Binder design against an OmpR/PhoB-type domain

The target is an OmpR/PhoB-type domain-containing protein from Chloroflexota.

Target sequence: MMNEKIAKSPLSLRRSKVFTTSDGEVVIDLKRYRVTVRGEIVRLTPMEFRLLSALVRRAGQVVPHKTLLTEVWGPEYVDKTHYLKLYIRYLRRKIEKDPSKPRYILTKWGVGYYFKP

Starting minibinder sequence: MKRVRLEMVVIDDGDDDDDDYDGNAKTEELEFSDFDDLYEKAKEAVRKYYGIKEDDEIELEKADPDPMVVFVRYRKKGEEPRIVGIQLELLN

In silico complex, binder last:
Amino acid sequence: MMNEKIAKSPLSLRRSKVFTTSDGEVVIDLKRYRVTVRGEIVRLTPMEFRLLSALVRRAGQVVPHKTLLTEVWGPEYVDKTHYLKLYIRYLRRKIEKDPSKPRYILTKWGVGYYFKP
Amino acid sequence: MKRVRLEMVVIDDGDDDDDDYDGNAKTEELEFSDFDDLYEKAKEAVRKYYGIKEDDEIELEKADPDPMVVFVRYRKKGEEPRIVGIQLELLN
């Protein structure tokens, strides 16, 4: 065995608010507001990052439209689904390899969105 | 003067499972002097690209707190209202 070298896997940051997708292609550092996609740093606006963070914190769980709107924009935006739809489009264009066939940021029709780990 | 690229898309035109908004995207580059000028030009771009007449309803909504995203609501006479989402990207 490699003694101390094997103790530090790329995913040893589990306690540091870093999320890596199961395919290893998307790395989200919630503490540093940094996203790396397929090895390249991707710049998100503050609102894009807030939305992504809301989904990633609940990876694997569908987050309802109103929950996302309230958390990201505030309770006065609970009925402004056009905000959410547009920003999901922006996130997909920056994170998905093919935004028309999303792999990570997915729709639950009539309910909300979720992040696939 | 600064330059910006506008990308306009109708966002209430499909259900949530329509993941290809790019099929309806319209793009224009323009120059602007300040945000008031930019927002007025963005509204006029929507009027031009979507055929909105002088007596049709049109209203710009800022997407607070992001000044580089705006929405334009419009209603042509006898039609259902529509919402256009606009991303503004500064060019150098």

All structures and outcomes described here are predictions from a structural model, and none has been verified by experiment.

Candidate 1 combined V9Y and E61D. On the binder's first strand, V9 lay against target R89, while E61, on the third, formed a salt bridge with target K80 and hydrogen bonds to H82 and Y83. With the starting design as the reference, the predicted outcome was a large loss. No reliable bound arrangement emerged. Tyrosine may have been too bulky, or aspartate too short to reach its partners, but the two effects could not be separated.

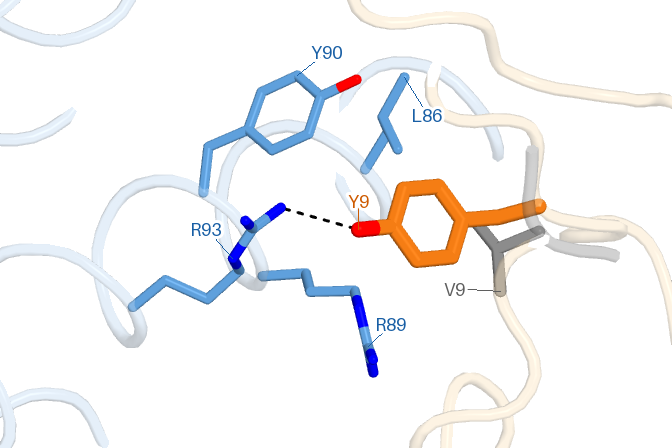
V9Y near target L86, R89, Y90 and R93, with the old side chain gray, the new one orange and target residues blue. Here and below, any dashes link polar atoms that lie close in one sampled model; some don't hold up in repeat predictions, and the text doesn't count them.

Candidate 2 carried D64F, on the third strand, where the aspartate only grazed target W73, Y77 and Y83. For this variant, predicted affinity improved. F64 rested against target Y77 and made a backbone hydrogen bond with W73. An aromatic ring probably suited this aromatic patch better than a carboxylate, which is costly to strip of water. This design became the reference.

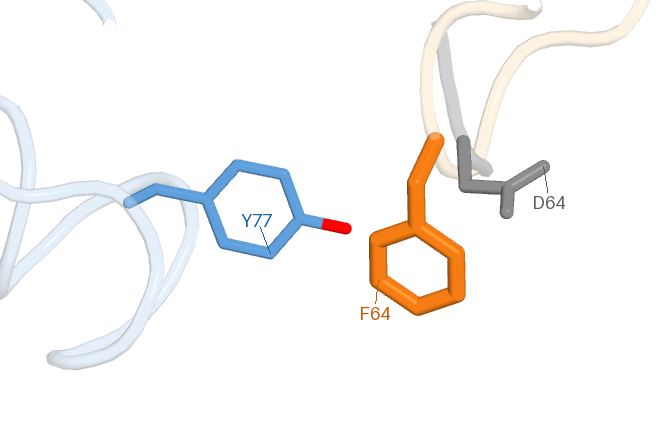
D64F beside target Y77.

Candidate 3 made the edit D19N in the binder's acidic loop, where D19 brushed target S100. When it was introduced into the reference, modelled binding held steady. Asparagine kept the same marginal contact, suggesting that the charge mattered little here. The edit was not kept.

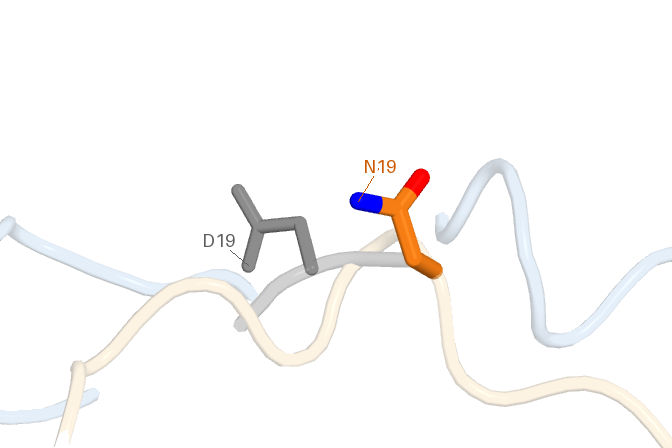
D19N, with the old binder laid onto the new pose and no target residue near enough to draw.

Candidate 4 tried Q87F on the fifth strand, where the glutamine lay against target Y90. Under this edit, predicted affinity went down. Phenylalanine also met Y90 but found no further partner. A purely nonpolar ring may have been a poor match for the charged target residues nearby, including E48 and R93. The reference stood.

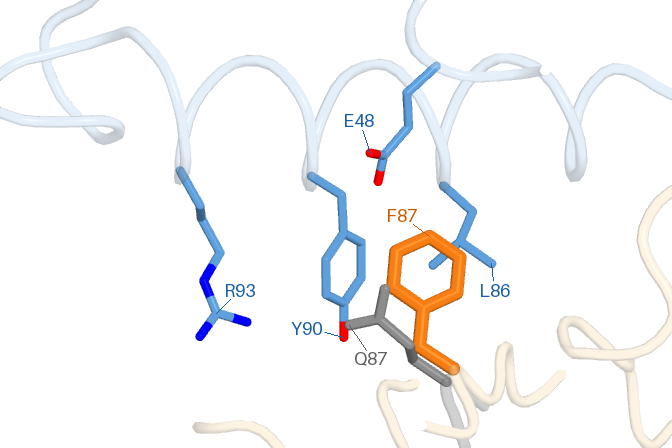
Q87F among target E48, L86, Y90 and R93.

Candidate 5 carried D22Q, at a loop position with no lasting target contact. Introduced into the binder, it left the computed affinity essentially unchanged. Q22 just reached target S100, presumably too lightly to matter, and was not carried forward.

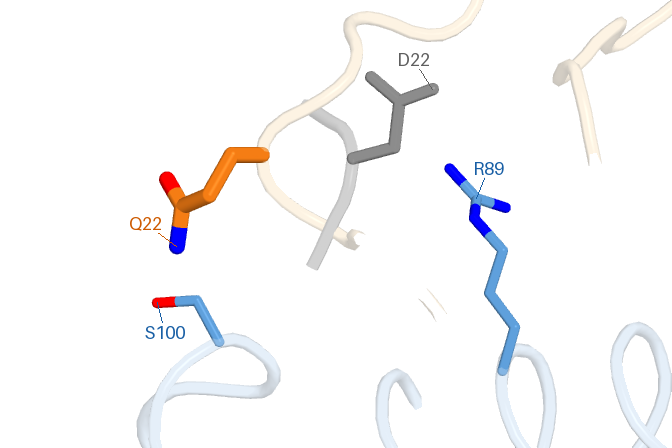
D22Q with target R89 and S100.

Candidate 6 paired D19L with F71W. Binder D19 skimmed target S100, and F71, on the fourth strand, sat against target H82, Y83 and L86. Next to the reference, this variant was predicted to bind worse. L19 reached target K85, L86 and R89, W71 kept the phenylalanine's partners, and binder D17 and Y21 gained hydrogen bonds to target Y113 and R92, respectively. However, binder E61 lost target K80 and H82, and binder A63 came away from Y83. The larger indole may have pushed the third strand off the target, though the leucine could also have been responsible. Neither edit was kept.

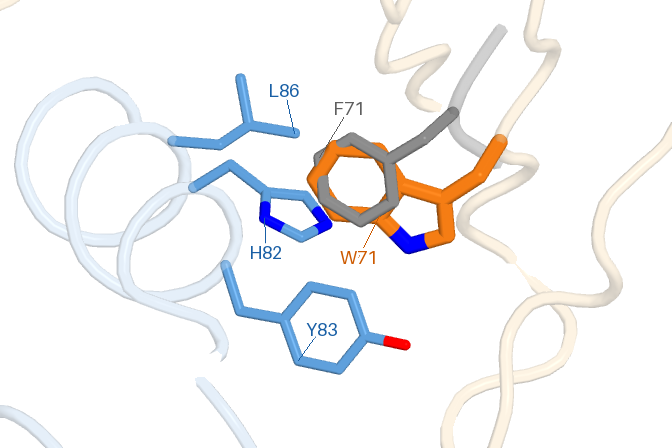
F71W against target H82, Y83 and L86.

Candidate 7 reversed a loop charge with D19K, again replacing the aspartate that grazed target S100. Against the reference, the predicted outcome was a wash. The lysine held no stable contact and probably stayed in solvent, so the reference remained as it was.

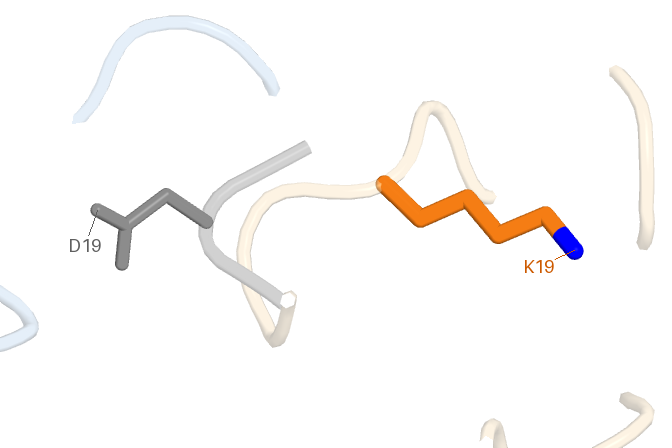
D19K, with the old binder superposed on the new pose and no target residue within drawing range.

Candidate 8 introduced E7V on the first strand, where the glutamate formed a salt bridge with target R93. For this variant, predicted affinity declined sharply. V7 lay against target Y90 and made a backbone hydrogen bond with it, and binder V10 made another with R89. Meanwhile binder V9, F64 and P65 lost their contacts with target R89, Y77 and M47, respectively. Such distant changes suggest that the short, hydrophobic side chain favored a shifted, poorer docking, an effect going beyond the missing salt bridge. The edit was dropped.

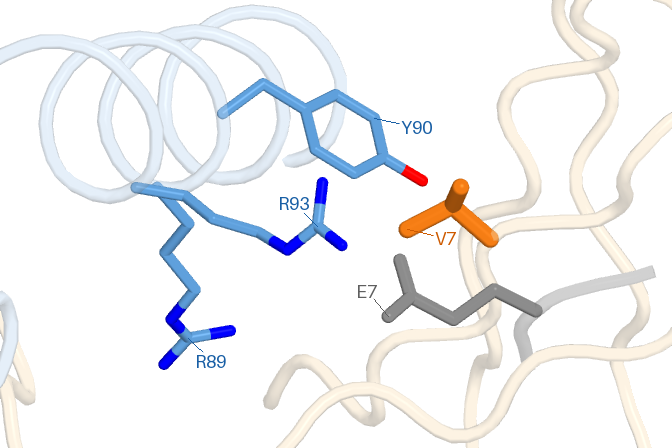
E7V near target R89, Y90 and R93.

Candidate 9 lengthened a loop side chain with D16E, where the aspartate made glancing contact with target K85 and W109. With this edit in the reference, modelled binding held steady. E16 still only brushed W109, so the extra reach apparently bought nothing, and the aspartate stayed.

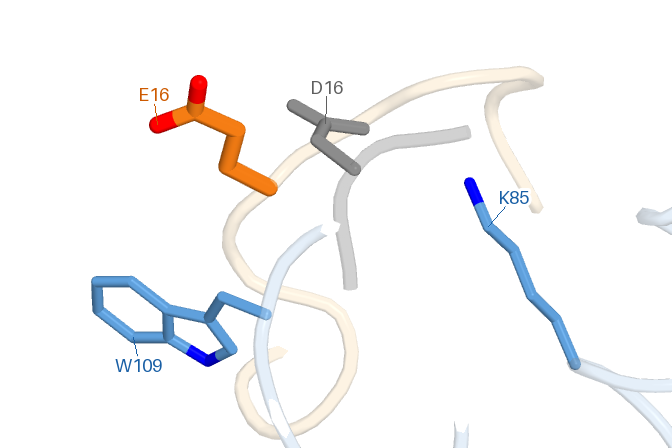
D16E with target K85 and W109.

Candidate 10 placed two tyrosines in the loop, D19Y and D22Y. Binder D19 had only its faint contact with target S100, and D22 had no regular partner. Under these edits, predicted affinity stayed about level. Y19 found nothing to hold, while Y22 leaned on target R93 and made a backbone hydrogen bond with R89. Contacts from an exposed, probably flexible loop may barely repay the cost of ordering it. The pair was not kept.

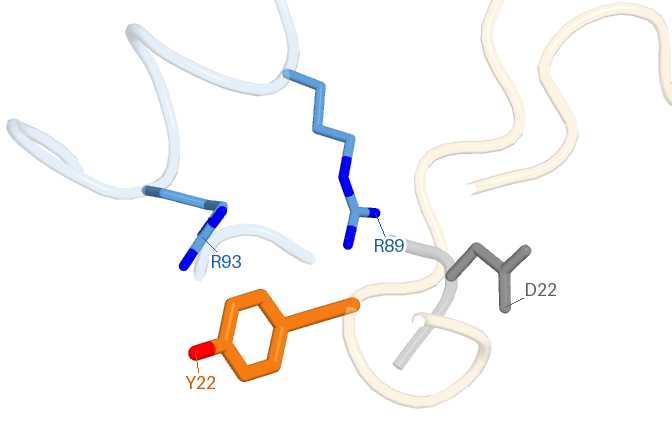
D22Y beside target R89 and R93.

Candidate 11 carried Q87R, replacing the fifth-strand glutamine that rested against target Y90. Introduced into the binder, it gave an improved predicted affinity. R87 kept the Y90 contact and added a salt bridge to target E48, although it also came close to the positive K94. Arginine probably succeeded where phenylalanine had not because it could both lie along the ring and deliver a charge to E48. This design, with D64F and Q87R, became the reference.

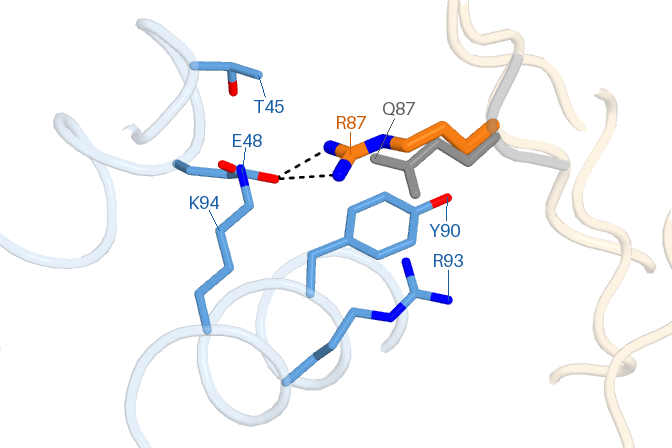
Q87R among target T45, E48, Y90, R93 and K94.

Candidate 12 made the loop edit D15Q, where the aspartate lightly touched target K85 and W109. Next to the reference, the variant was predicted to bind about equally well. Q15 made a backbone hydrogen bond with K85, which brought no evident advantage, and the edit was left behind.

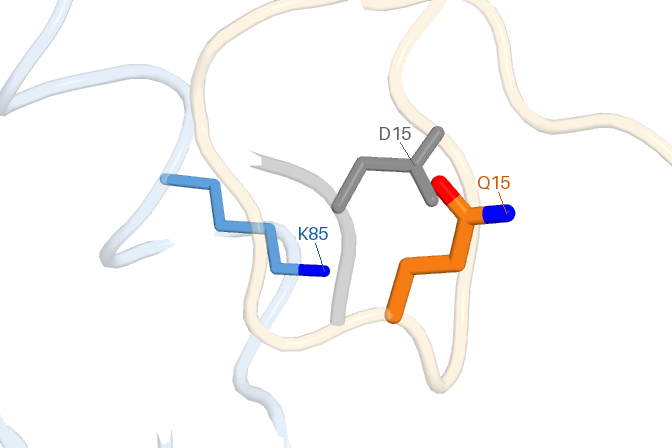
D15Q near target K85, with the old binder laid onto the new pose.

Candidate 13 removed another loop charge with D17N, at a residue that skimmed target R92 and T107. Compared with the reference, the computed outcome was a wash. N17 brushed target W109 instead. One marginal contact seems simply to have replaced others, and the reference was unchanged.

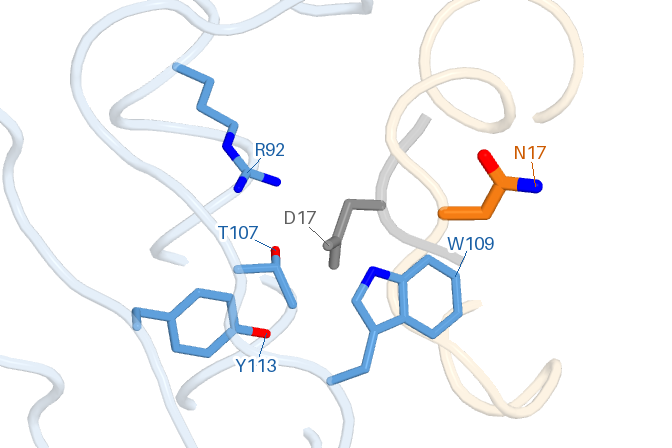
D17N with target R92, T107, W109 and Y113.

Candidate 14 combined Y21M and P67E. Binder Y21 only grazed target R89 and R93, and P67, in the loop between the third and fourth strands, had no persistent contact. For this variant, predicted affinity improved greatly. M21 settled against target K85 and R89. E67 fitted against target T45, M47 and Y87, hydrogen bonding to T45, Y87 and the backbone of M47. Binder F64 also gained contact with target M47, W73 and Y83, while binder V9 lost R89, and E61 and A63 lost their links to Y83.

Target T45 immediately precedes a helix, whose first turn offers free backbone amides and a partial positive charge, a natural site for a carboxylate. Methionine, for its part, can follow the aliphatic stems of lysine and arginine. Either could have helped, and this candidate alone could not divide the credit. Both edits entered the reference.

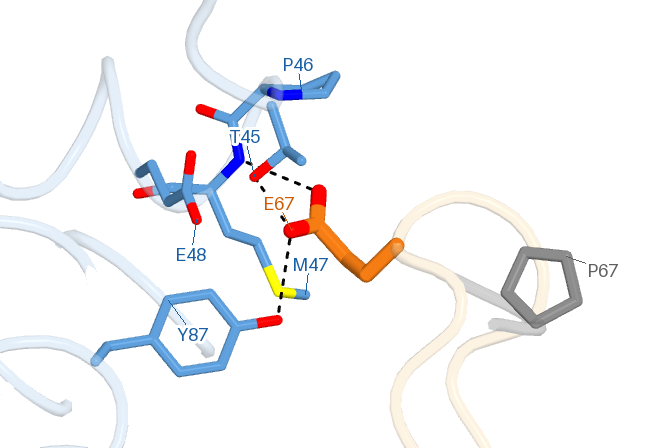
P67E with target T45, P46, M47, E48 and Y87, the old binder laid onto the new pose.

Candidate 15 reversed a first-strand charge with E7R, where the glutamate formed salt bridges with target R89 and R93. When it was introduced into the reference, modelled binding held steady. R7 sat near the like charge of R93, but binder D22 picked up a salt bridge to that arginine, and binder E61 regained its hydrogen bond to target Y83, perhaps in compensation. Taken with E7V, this suggested that a long, polar side chain mattered more than the sign of its charge, although the two edits were made in different references. E7 was retained.

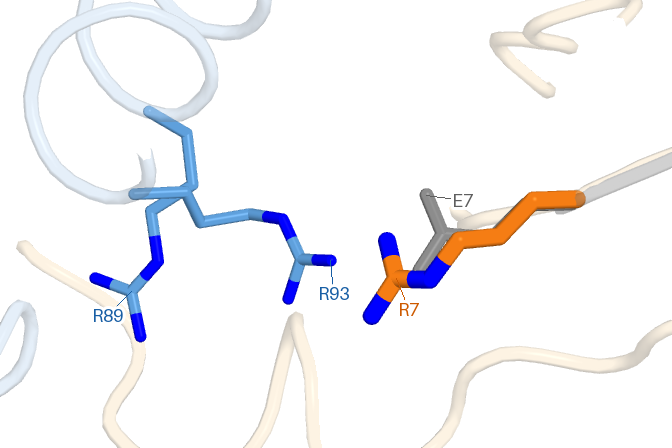
E7R facing target R89 and R93.

Candidate 16 carried I83E on the fifth strand, where the isoleucine lay against target H82. Under this edit, predicted affinity hardly moved. Glutamate kept that contact. Binder D17 and E61 gained contacts with target W109 and H82, respectively, while binder D15 lost hydrogen bonds to target H65 and the G110 backbone. The position was probably exposed enough to accept a charge, but the edit was not adopted.

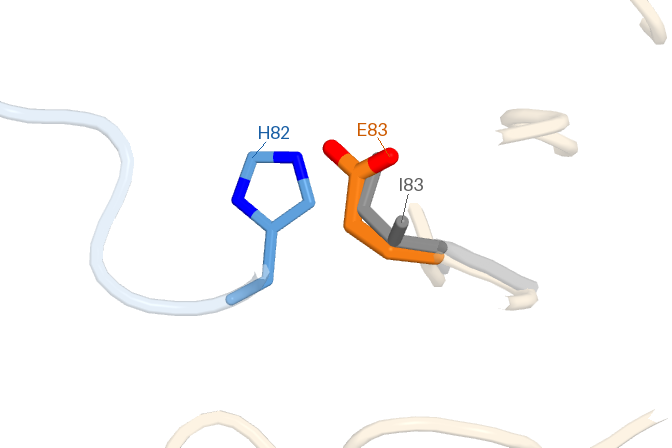
I83E beside target H82.

Candidate 17 introduced E67G, removing the loop side chain that contacted target T45, M47 and Y87 and hydrogen bonded to each. In the binder, this edit gave a weaker predicted affinity. Glycine made no lasting contact. Since M21 was still present, the result supported a contribution from the glutamate itself, though glycine may also have loosened the loop. The reference kept E67.

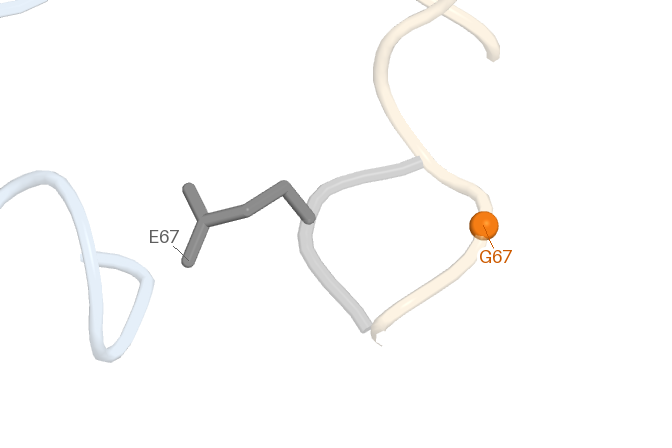
E67G, with the old binder overlaid on the new pose and no target residue close enough to show.

Candidate 18 trimmed a fifth-strand side chain with I83V, again at the contact with target H82. Next to the reference, this variant was expected to bind equally well. Valine still reached the histidine, so the extra carbon of isoleucine appeared dispensable. The reference did not change.

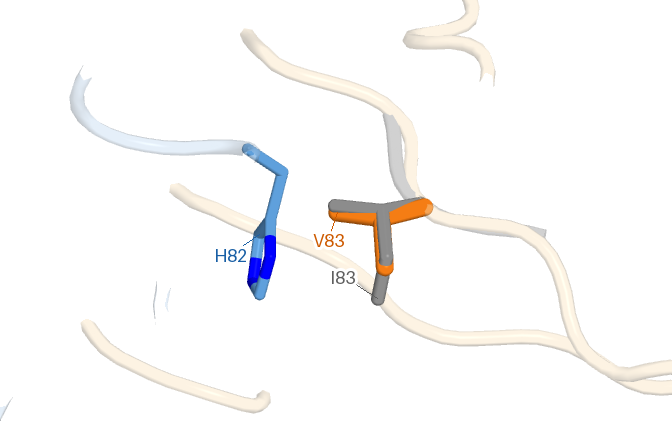
I83V beside target H82.

Candidate 19 carried F64A on the third strand, where the ring nestled among target M47, W73, Y77 and Y83. Against the reference, the predicted outcome was a loss. Alanine only brushed M47 and Y83. Binder V9 and E61 recovered contacts with target R89 and Y83, respectively, but binder D15 lost its hydrogen bonds to H65 and G110, and binder D17 its salt bridge to R92. As with the original aspartate, a small side chain apparently left the aromatic patch unfilled. F64 was retained.

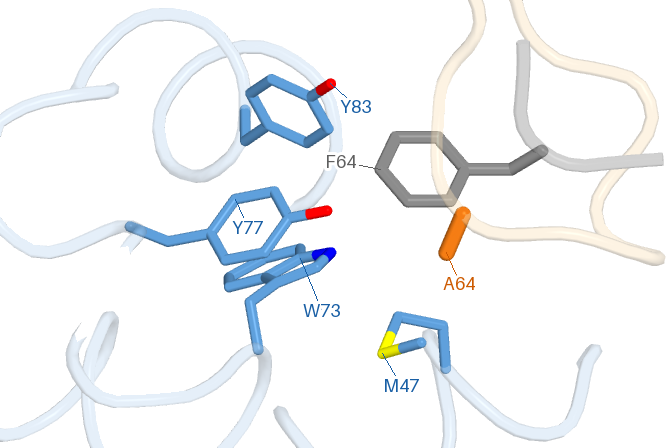
F64A among target M47, W73, Y77 and Y83.

The best design overall was candidate 14, carrying Y21M, D64F, P67E and Q87R. It was predicted to bind far better than the starting design, with a confidently modelled interface.

Final sequence: MKRVRLEMVVIDDGDDDDDDMDGNAKTEELEFSDFDDLYEKAKEAVRKYYGIKEDDEIELEKAFPDEMVVFVRYRKKGEEPRIVGIRLELLN

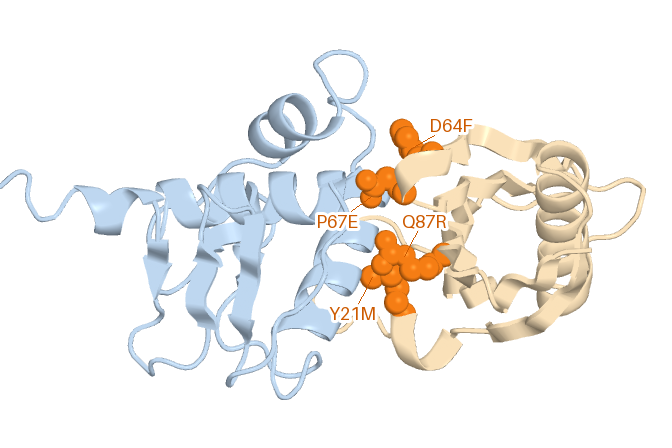
The final complex, with the target pale blue, the binder pale orange and side chains that differ from the start shown as orange spheres.

For this target, the predictions favor a large aromatic side chain at binder position 64, against target M47, W73, Y77 and Y83. They favor glutamate at binder 67, accepting hydrogen bonds from target T45, Y87 and the M47 backbone, and arginine at binder 87, lying along target Y90 and pairing with E48. Between these sites and the acidic loop, binder I11, V69 and F71 provided nonpolar cover for target L86 and the surrounding rings, although none was edited alone. M21 belonged to the best design, but its separate contribution remained unknown.

The models argue against small side chains at binder 64 and 67, phenylalanine at 87, and valine at 7, where long, charged residues of either sign were tolerated. The pairs V9Y with E61D and D19L with F71W are also best avoided, without blame falling on any one edit. Binder 83 accepted both valine and glutamate, and single edits at loop positions 15, 16, 17, 19 and 22 made little difference to predicted binding. Although that loop made many contacts in the final model, the clearest predicted benefits came from side chains matched to the target surface running from its aromatic patch past M47 to E48 and Y90.